Biochemist: What surface does the binder cover on this DUF1877 family protein from Deinococcus?

The target: MSALVFAICEARIGESWYEVASFEHGSGRHLLALLDEGMLSGRGWPPESGAGARAGQQDTQAFGATFITAPELAALAHADDDPVTLRAWQAFARVYEDAGAAVRVVIWFL

The starting binder, a 92-residue minibinder: DEEEEIERFREKFERRRRLRDEIEEEDRVEDLAKRFKDPKWGKGAVEVVEEAIDVLKDLAKSAENQLDKENYERQIKRQEDILALLKALRKQ

Backbone model:
Amino acid sequence: MSALVFAICEARIGESWYEVASFEHGSGRHLLALLDEGMLSGRGWPPESGAGARAGQQDTQAFGATFITAPELAALAHADDDPVTLRAWQAFARVYEDAGAAVRVVIWFL
Amino acid sequence: DEEEEIERFREKFERRRRLRDEIEEEDRVEDLAKRFKDPKWGKGAVEVVEEAIDVLKDLAKSAENQLDKENYERQIKRQEDILALLKALRKQ
Repeated sequence: MSALVFAICEARIGESWYEVASFEHGSGRHLLALLDEGMLSGRGWPPESGAGARAGQQDTQAFGATFITAPELAALAHADDDPVTLRAWQAFARVYEDAGAAVRVVIWFL
Repeated sequence: DEEEEIERFREKFERRRRLRDEIEEEDRVEDLAKRFKDPKWGKGAVEVVEEAIDVLKDLAKSAENQLDKENYERQIKRQEDILALLKALRKQ
């Protein structure tokens, strides 16, 4: 059972996605359940991503890859009864989103 | 036990970061400069990265455990490297 979450915050800069932060975290069971309940799990790797998510894609032990938008992250944080971590991720993502960037989080588990 | 588990987490996080850095080196440094030169945002890129650093500093200060604190501090460093690159570009 995975205890590890990789969550790569990407902003679209020009025509490419770029890793602006990573939210490496050790509470995988909780997040996986939230993603499942929100019907956000299992979307796979996005077709184009920055180097950080591409690095994750090369790990053969990675599972449960998905990606969510900034509004979807906000919905997860709202649904989470202990939202400290997701609110932290949201607070960072809002910096880029408020600037007008497209923002997403690529998530996988080990 | 708990300390061994945390150290395994650090090793896995470090391995991903190392591979990311290798991929970024293959993509060439000038591609980063192009990505940030004209982001099509309502704010300048320097201002955005400075705000991101401020948010990360608050997160690091209030982090509940050492692993999260170390990660937020590492993200601050990454943003500071981006900021230095942006200030070196002529678009500032």

Structural biologist: It covers an exposed strand from target Tyr18 to His25, hydrophobic patches around Leu4 and Phe92, and the helix bearing Ala51 and Ala55. All structures and outcomes here are computed, and none comes from an assay. Substitutions are always in the binder, and the residues they touch are the target's.

Biochemist: What does a candidate with Arg16Gln and Gln75Ser do?

Structural biologist: Arg16 lies against target Phe6 and Trp108 and pairs with Glu24, while Gln75 hydrogen-bonds to Ser22. Computed binding goes down, so the start remains the reference. Gln16 finds Asp59 but forms no salt bridge, and Ser75 seems too short to hold the strand. Either could be responsible.

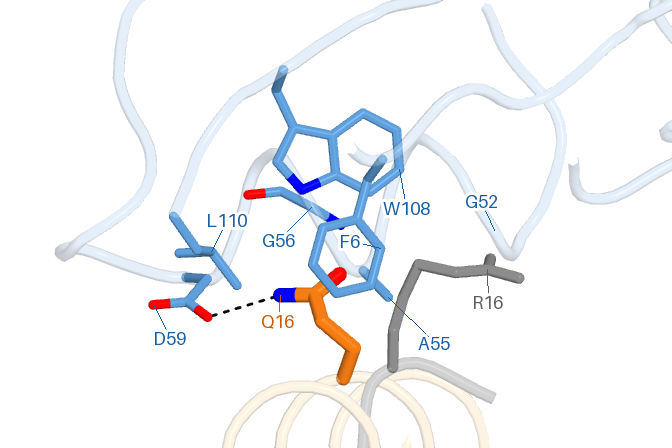
Arg16Gln near target Phe6, Asp59 and Trp108, with the old side chain gray, the new orange and target residues blue. Each close-up shows one of several predicted models, with close polar atoms joined by dashes; some don't hold up in repeat predictions, and the text doesn't count them.

Biochemist: And Leu19Val with Lys43Glu?

Structural biologist: Leu19 rests on target Ala55 and Gln58, and Lys43 grazes Ala99. The ranking is essentially unchanged, and neither is kept. Val19 retains Ala55 and Glu43 has no lasting partner, so the lost contacts look dispensable.

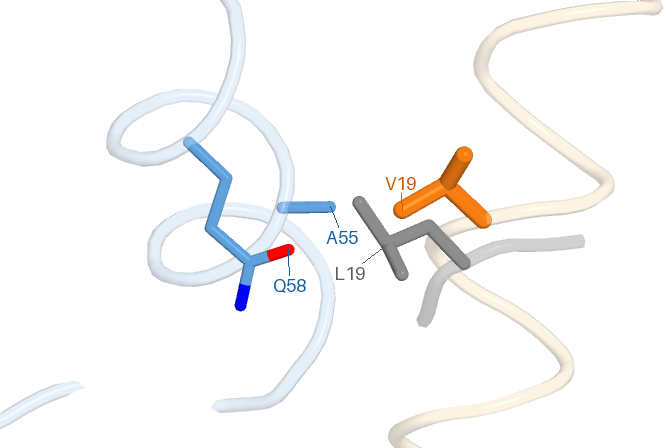
Leu19Val beside target Ala55 and Gln58.

Biochemist: How about Phe9Trp and Asp68Gln?

Structural biologist: Phe9 covers target Leu4 and Gly26, and Asp68 hydrogen-bonds to His25. This candidate ranks about level, leaving the reference in place. Trp9 covers the same residues and Gln68 loses the bond, suggesting some tolerance at both sites.

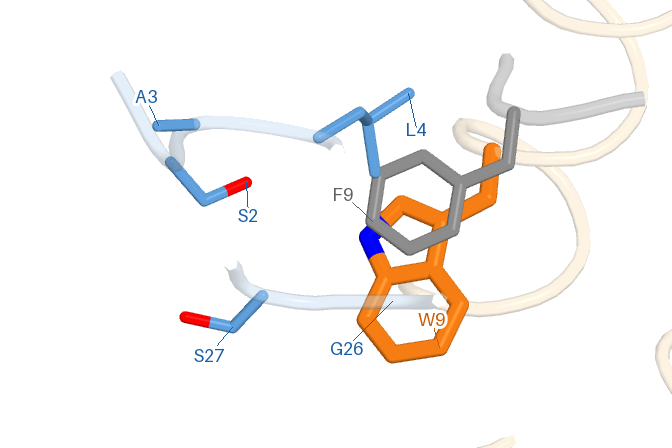
Phe9Trp beside target Leu4 and Gly26.

Biochemist: Suppose we pair Val55Trp with Asp68Lys?

Structural biologist: Val55 sits against target Ala91 and Val95, and Asp68 has its His25 bond. The predicted loss is large. No reliable pose emerges, so I can only suspect that tryptophan is too bulky there, or lysine unwelcome.

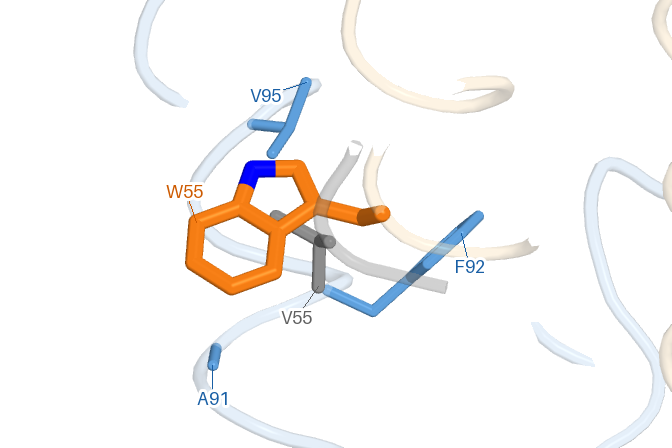
Val55Trp with target Ala91, Phe92 and Val95.

Biochemist: What about Lys12Ile with Gly44Lys?

Structural biologist: Lys12 lies on target Leu4 and Leu110, while Gly44 has no regular partner. The candidate ranks higher and becomes the reference. Ile12 plausibly suits the greasy Leu4 better, and Lys44 hydrogen-bonds to the Ala99 backbone. Binder Arg16 also switches its salt bridge to target Asp59, so the credit is hard to assign.

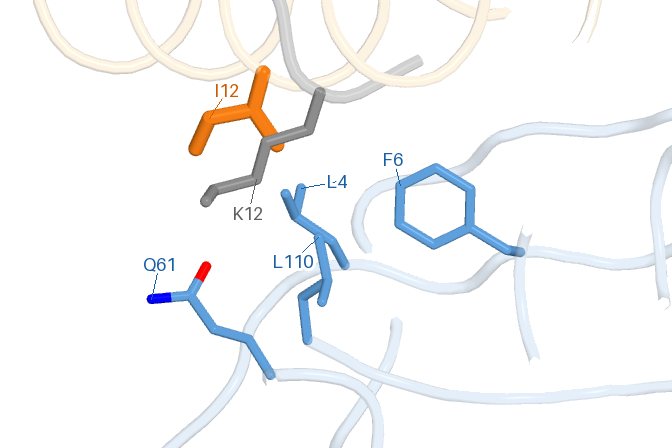
Lys12Ile near target Leu4, Phe6 and Leu110.

Biochemist: And Val48Glu with Glu51Met?

Structural biologist: Val48 touches target Tyr96, and Glu51 touches Val95. Computed binding drops sharply, and the binder can't be placed with confidence. Putting a carboxylate against a hydrophobic patch is a likely cost, though the methionine may contribute.

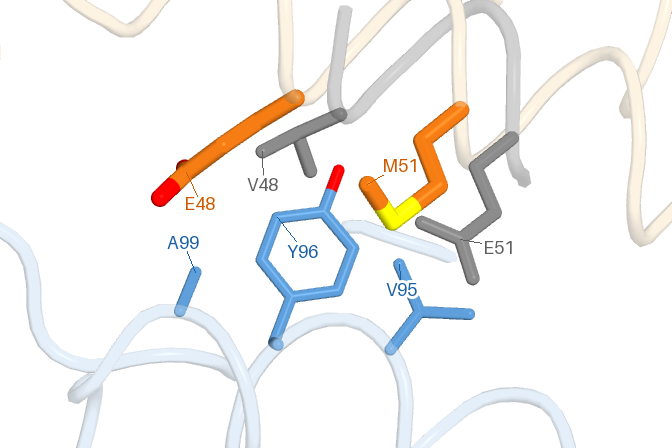
Val48Glu and Glu51Met with target Val95, Tyr96 and Ala99.

Biochemist: What happens with Asp31Lys and Tyr72Leu?

Structural biologist: Asp31 leans on target Tyr18, and Tyr72 spans Phe23, His25 and Ala88. This one is predicted to bind worse. Lys31 still meets Tyr18, but Leu72 reaches only Phe23, perhaps filling the space less well than a ring.

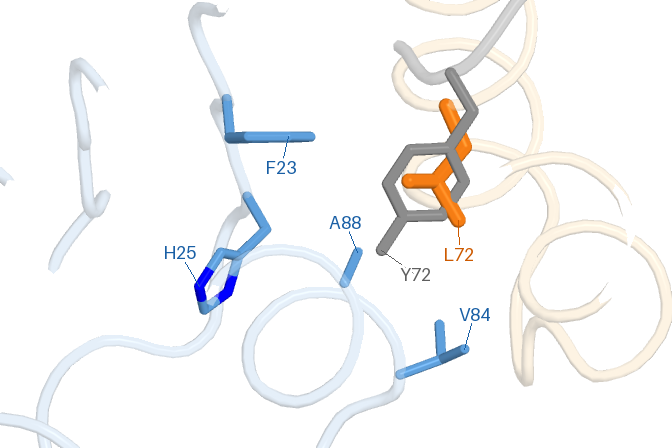
Tyr72Leu among target Phe23, His25 and Ala88.

Biochemist: How do Arg35Lys and Pro39Glu fare?

Structural biologist: Arg35 lies across target Ile13 and Tyr18, and Pro39 makes no consistent contact. They bring a predicted gain, and both enter the reference. Lys35 keeps both partners while Glu39 adds packing on Ile13, which may help, though neither substitution is tested alone.

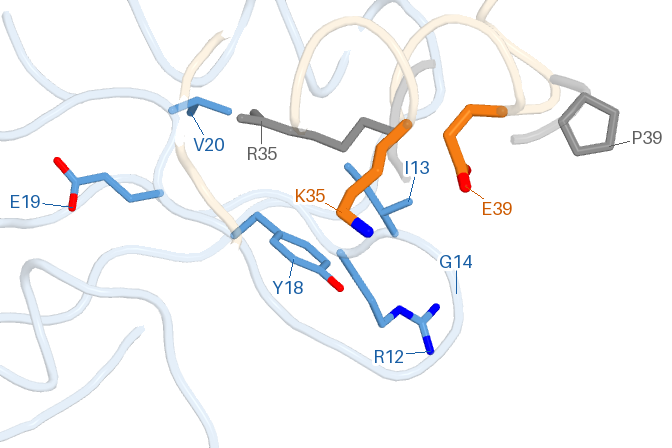
Arg35Lys and Pro39Glu near target Ile13 and Tyr18.

Biochemist: And Arg16Pro with Arg74Ile?

Structural biologist: Arg16 touches target Phe6 and pairs with Asp59, while Arg74 pairs with Glu24. The candidate ranks far lower. Pro16 keeps only Phe6 and Ile74 loses touch with the target. Both salt bridges go, and proline probably disturbs the binder's first helix.

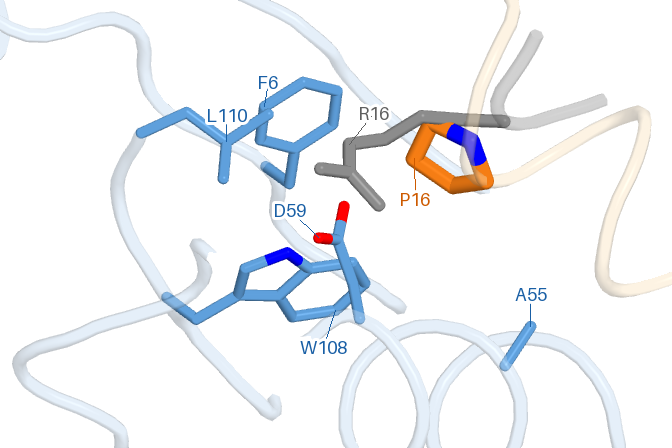
Arg16Pro near target Phe6 and Asp59.

Biochemist: What of Lys35His and Val48Asp?

Structural biologist: Lys35 contacts target Ile13 and Tyr18, and Val48 contacts Tyr96. The result is a large predicted loss. His35 gives up Tyr18, and Asp48 ends up by Val95, close to the like-charged Asp98. As with glutamate, an acid seems ill suited to binder position 48.

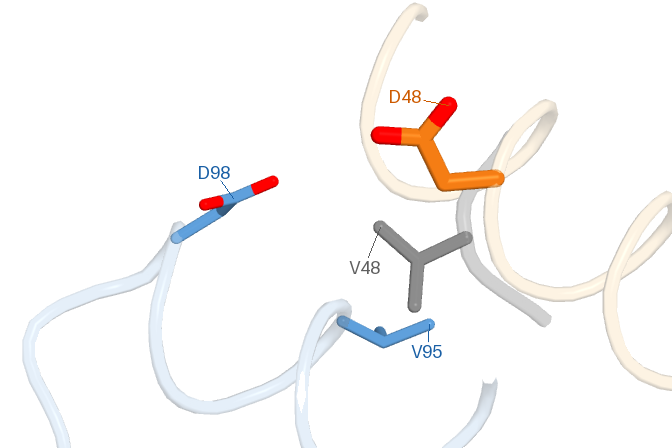
Val48Asp near target Val95 and Asp98, with the old binder laid onto the new pose.

Biochemist: How about Phe13Ile with Gln79Met?

Structural biologist: Phe13 nestles among target Leu4, Phe6, Glu24 and His25. Gln79 touches Phe92 and hydrogen-bonds to Tyr96 and the Val20 backbone. Computed binding falls steeply. Ile13 no longer reaches His25, and Met79 only brushes the target, presumably because it lacks the amide that made those bonds.

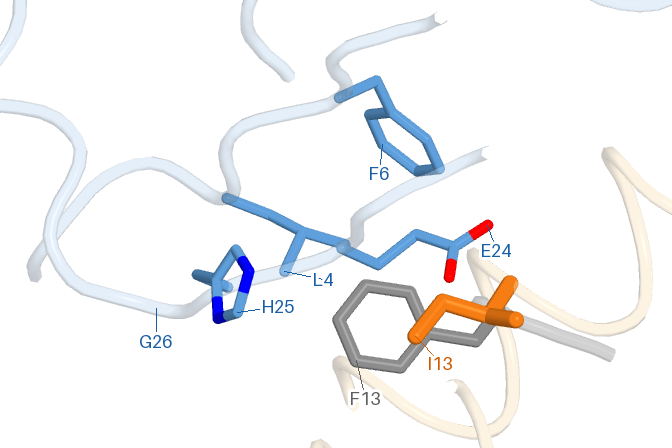
Phe13Ile among target Leu4, Phe6, Glu24 and His25.

Biochemist: And Arg20Lys with Gln75Phe?

Structural biologist: Arg20 pairs with target Glu19 and lies over Ala51 and Gly52, while Gln75 bonds to the Ser22 backbone. This candidate is predicted to bind much worse. Lys20 preserves the salt bridge, whereas Phe75 packs along the strand without bonding to it. That, as with serine, may be the cost.

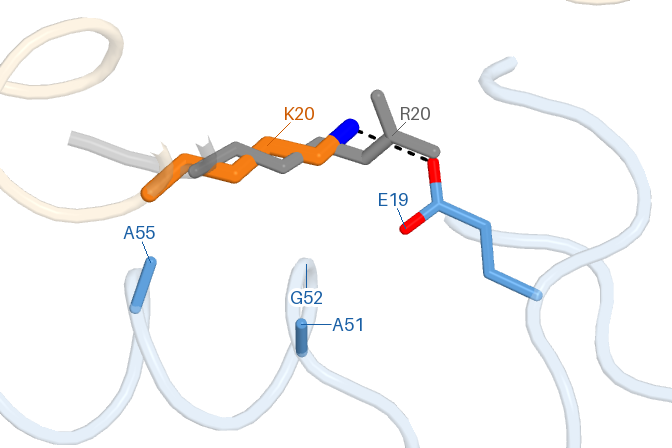
Arg20Lys near target Glu19, Ala51 and Gly52.

Biochemist: What do Leu32Lys and Val49Glu do?

Structural biologist: Leu32 rests on target Tyr18, and Val49 just skims Tyr96. The candidate ranks much lower. Glu49 gains a hydrogen bond to Tyr96, but Lys32 loses contact. Charging these hydrophobic positions may spoil the interface or the binder's own packing.

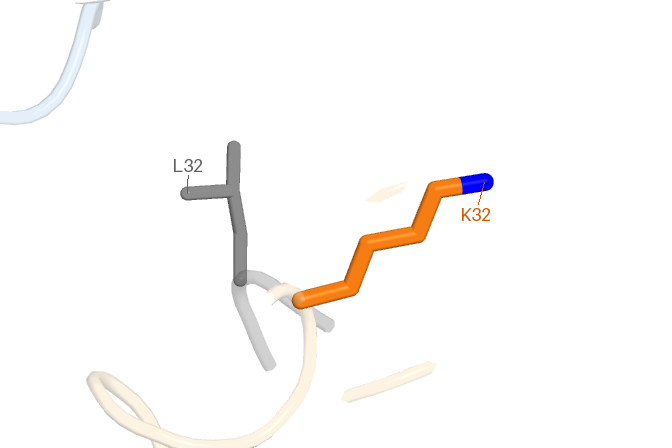
Leu32Lys, with the old binder laid onto the new pose and no target residue near enough to draw.

Biochemist: And Arg28Glu with Trp41Asn?

Structural biologist: Arg28 has no stable partner, while Trp41 covers target Tyr96, Ala99 and Ala101. Computed binding goes up, making this the reference. Asn41 makes no lasting contact, but Glu28 forms a salt bridge with target Arg54, and binder Asp27 is no longer close to target Glu19. Better charge matching may outweigh the lost packing.

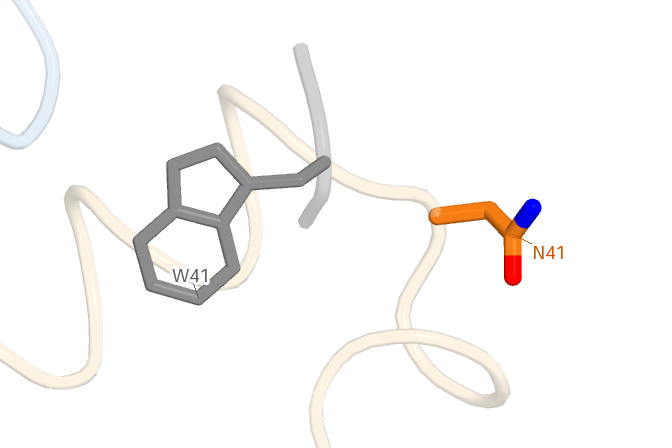
Trp41Asn, with the old binder laid onto the new pose and no target residue near enough to draw.

Biochemist: What about Phe9Trp, now with Val55Phe?

Structural biologist: Phe9 touches target Leu4, and Val55 touches Ala91 and Val95. It's a predicted loss. Trp9 adds Gly26, while Phe55 trades Val95 for Ala88 and Phe92. Since Trp9 appears tolerated in the earlier pairing, bulk at binder position 55 is the likelier cause.

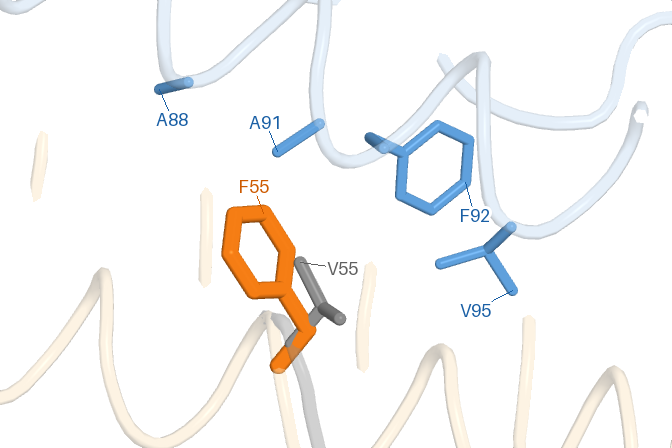
Val55Phe among target Ala88, Ala91, Phe92 and Val95.

Biochemist: And Phe36Leu with Tyr72Phe?

Structural biologist: Phe36 meets target Ile13 and Tyr96, and Tyr72 meets Phe23. Computed binding holds steady, so the reference stands. Leu36 keeps Ile13, and Phe72 touches Phe23 and Ala88. Given the leucine candidate, the ring at binder position 72 may matter more than its hydroxyl.

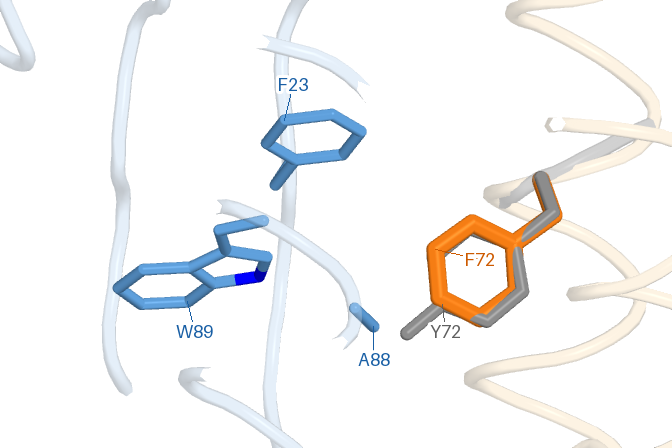
Tyr72Phe near target Phe23 and Ala88.

Biochemist: How do Ile23Phe and Leu56Met fare?

Structural biologist: Ile23 sits on target Ala51, Arg54 and Ala55, and Leu56 on Phe92. The candidate ranks lower. Phe23 of the binder adds target Gln58, and Met56 adds target Phe23. A few contacts vanish elsewhere, but the contacts offer no clear explanation.

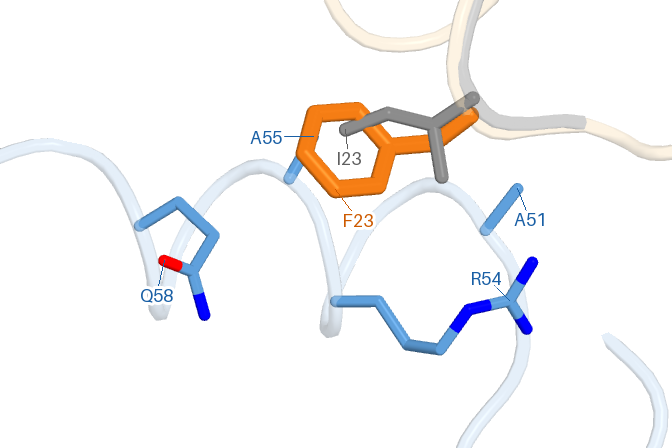
Ile23Phe against target Ala51, Arg54, Ala55 and Gln58.

Biochemist: And Glu64Trp with Gln79Tyr?

Structural biologist: Glu64 touches target Val84, near the like-charged Asp82, and Gln79 bridges Val20 and Tyr96. The predicted loss is severe. Trp64 stays on Val84 and Tyr79 keeps the hydrogen bonds, so these contacts don't explain it. Added bulk may shift the helix, since binder Asn71 loses its bond to the target Glu24 backbone.

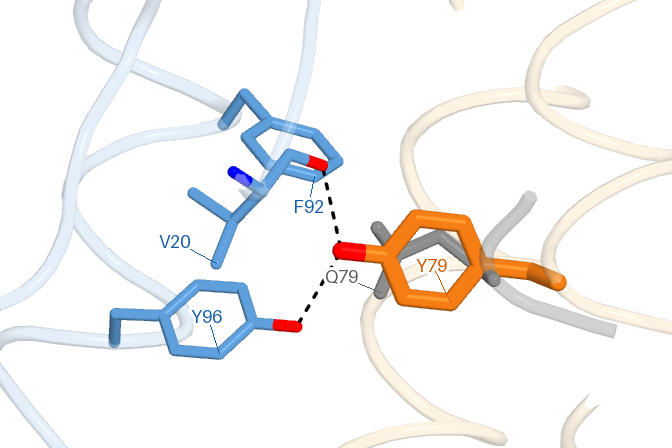
Gln79Tyr among target Val20, Phe92 and Tyr96.

Biochemist: Which design comes out best overall?

Structural biologist: The one carrying Lys12Ile, Gly44Lys, Arg35Lys, Pro39Glu, Arg28Glu and Trp41Asn. It ranks far higher than the start, with a confidently predicted interface.

Its sequence: DEEEEIERFREIFERRRRLRDEIEEEDEVEDLAKKFKDEKNGKKAVEVVEEAIDVLKDLAKSAENQLDKENYERQIKRQEDILALLKALRKQ

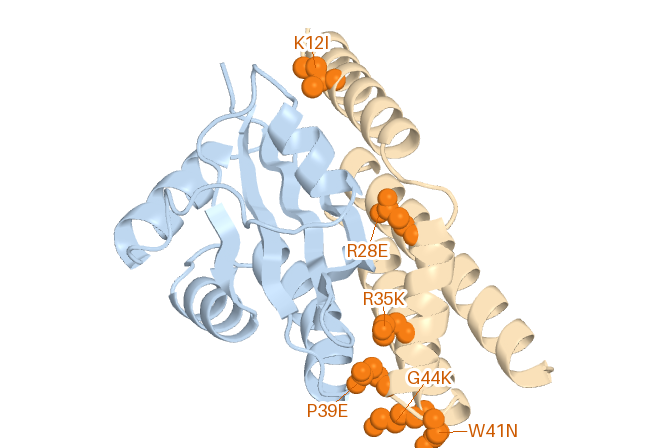
The final complex, with the target pale blue, the binder pale orange and side chains that differ from the start as orange spheres.

Biochemist: So what does this target want from a binder?

Structural biologist: Because substitutions come in pairs, each preference is an inference. The predictions favor hydrophobic binder residues at 9, 12 and 13 over target Leu4, Leu32 against Tyr18, and a ring at 72 against Phe23. The helix bearing target Phe92 and Tyr96 suits compact nonpolar side chains such as the binder's Val48, Val55 and Leu56.

Along the exposed strand, they favor binder Gln75 and Gln79, whose amides bond to the target backbone. They also favor matched charges, with binder Arg16, Arg20 and Arg74 facing target Asp59, Glu19 and Glu24, and binder Glu28 facing target Arg54.

In the binder, they argue against acids at 48, charges at 32 and 49, large rings at 55, proline at 16 and replacing either glutamine. Extra contacts alone don't ensure a predicted gain.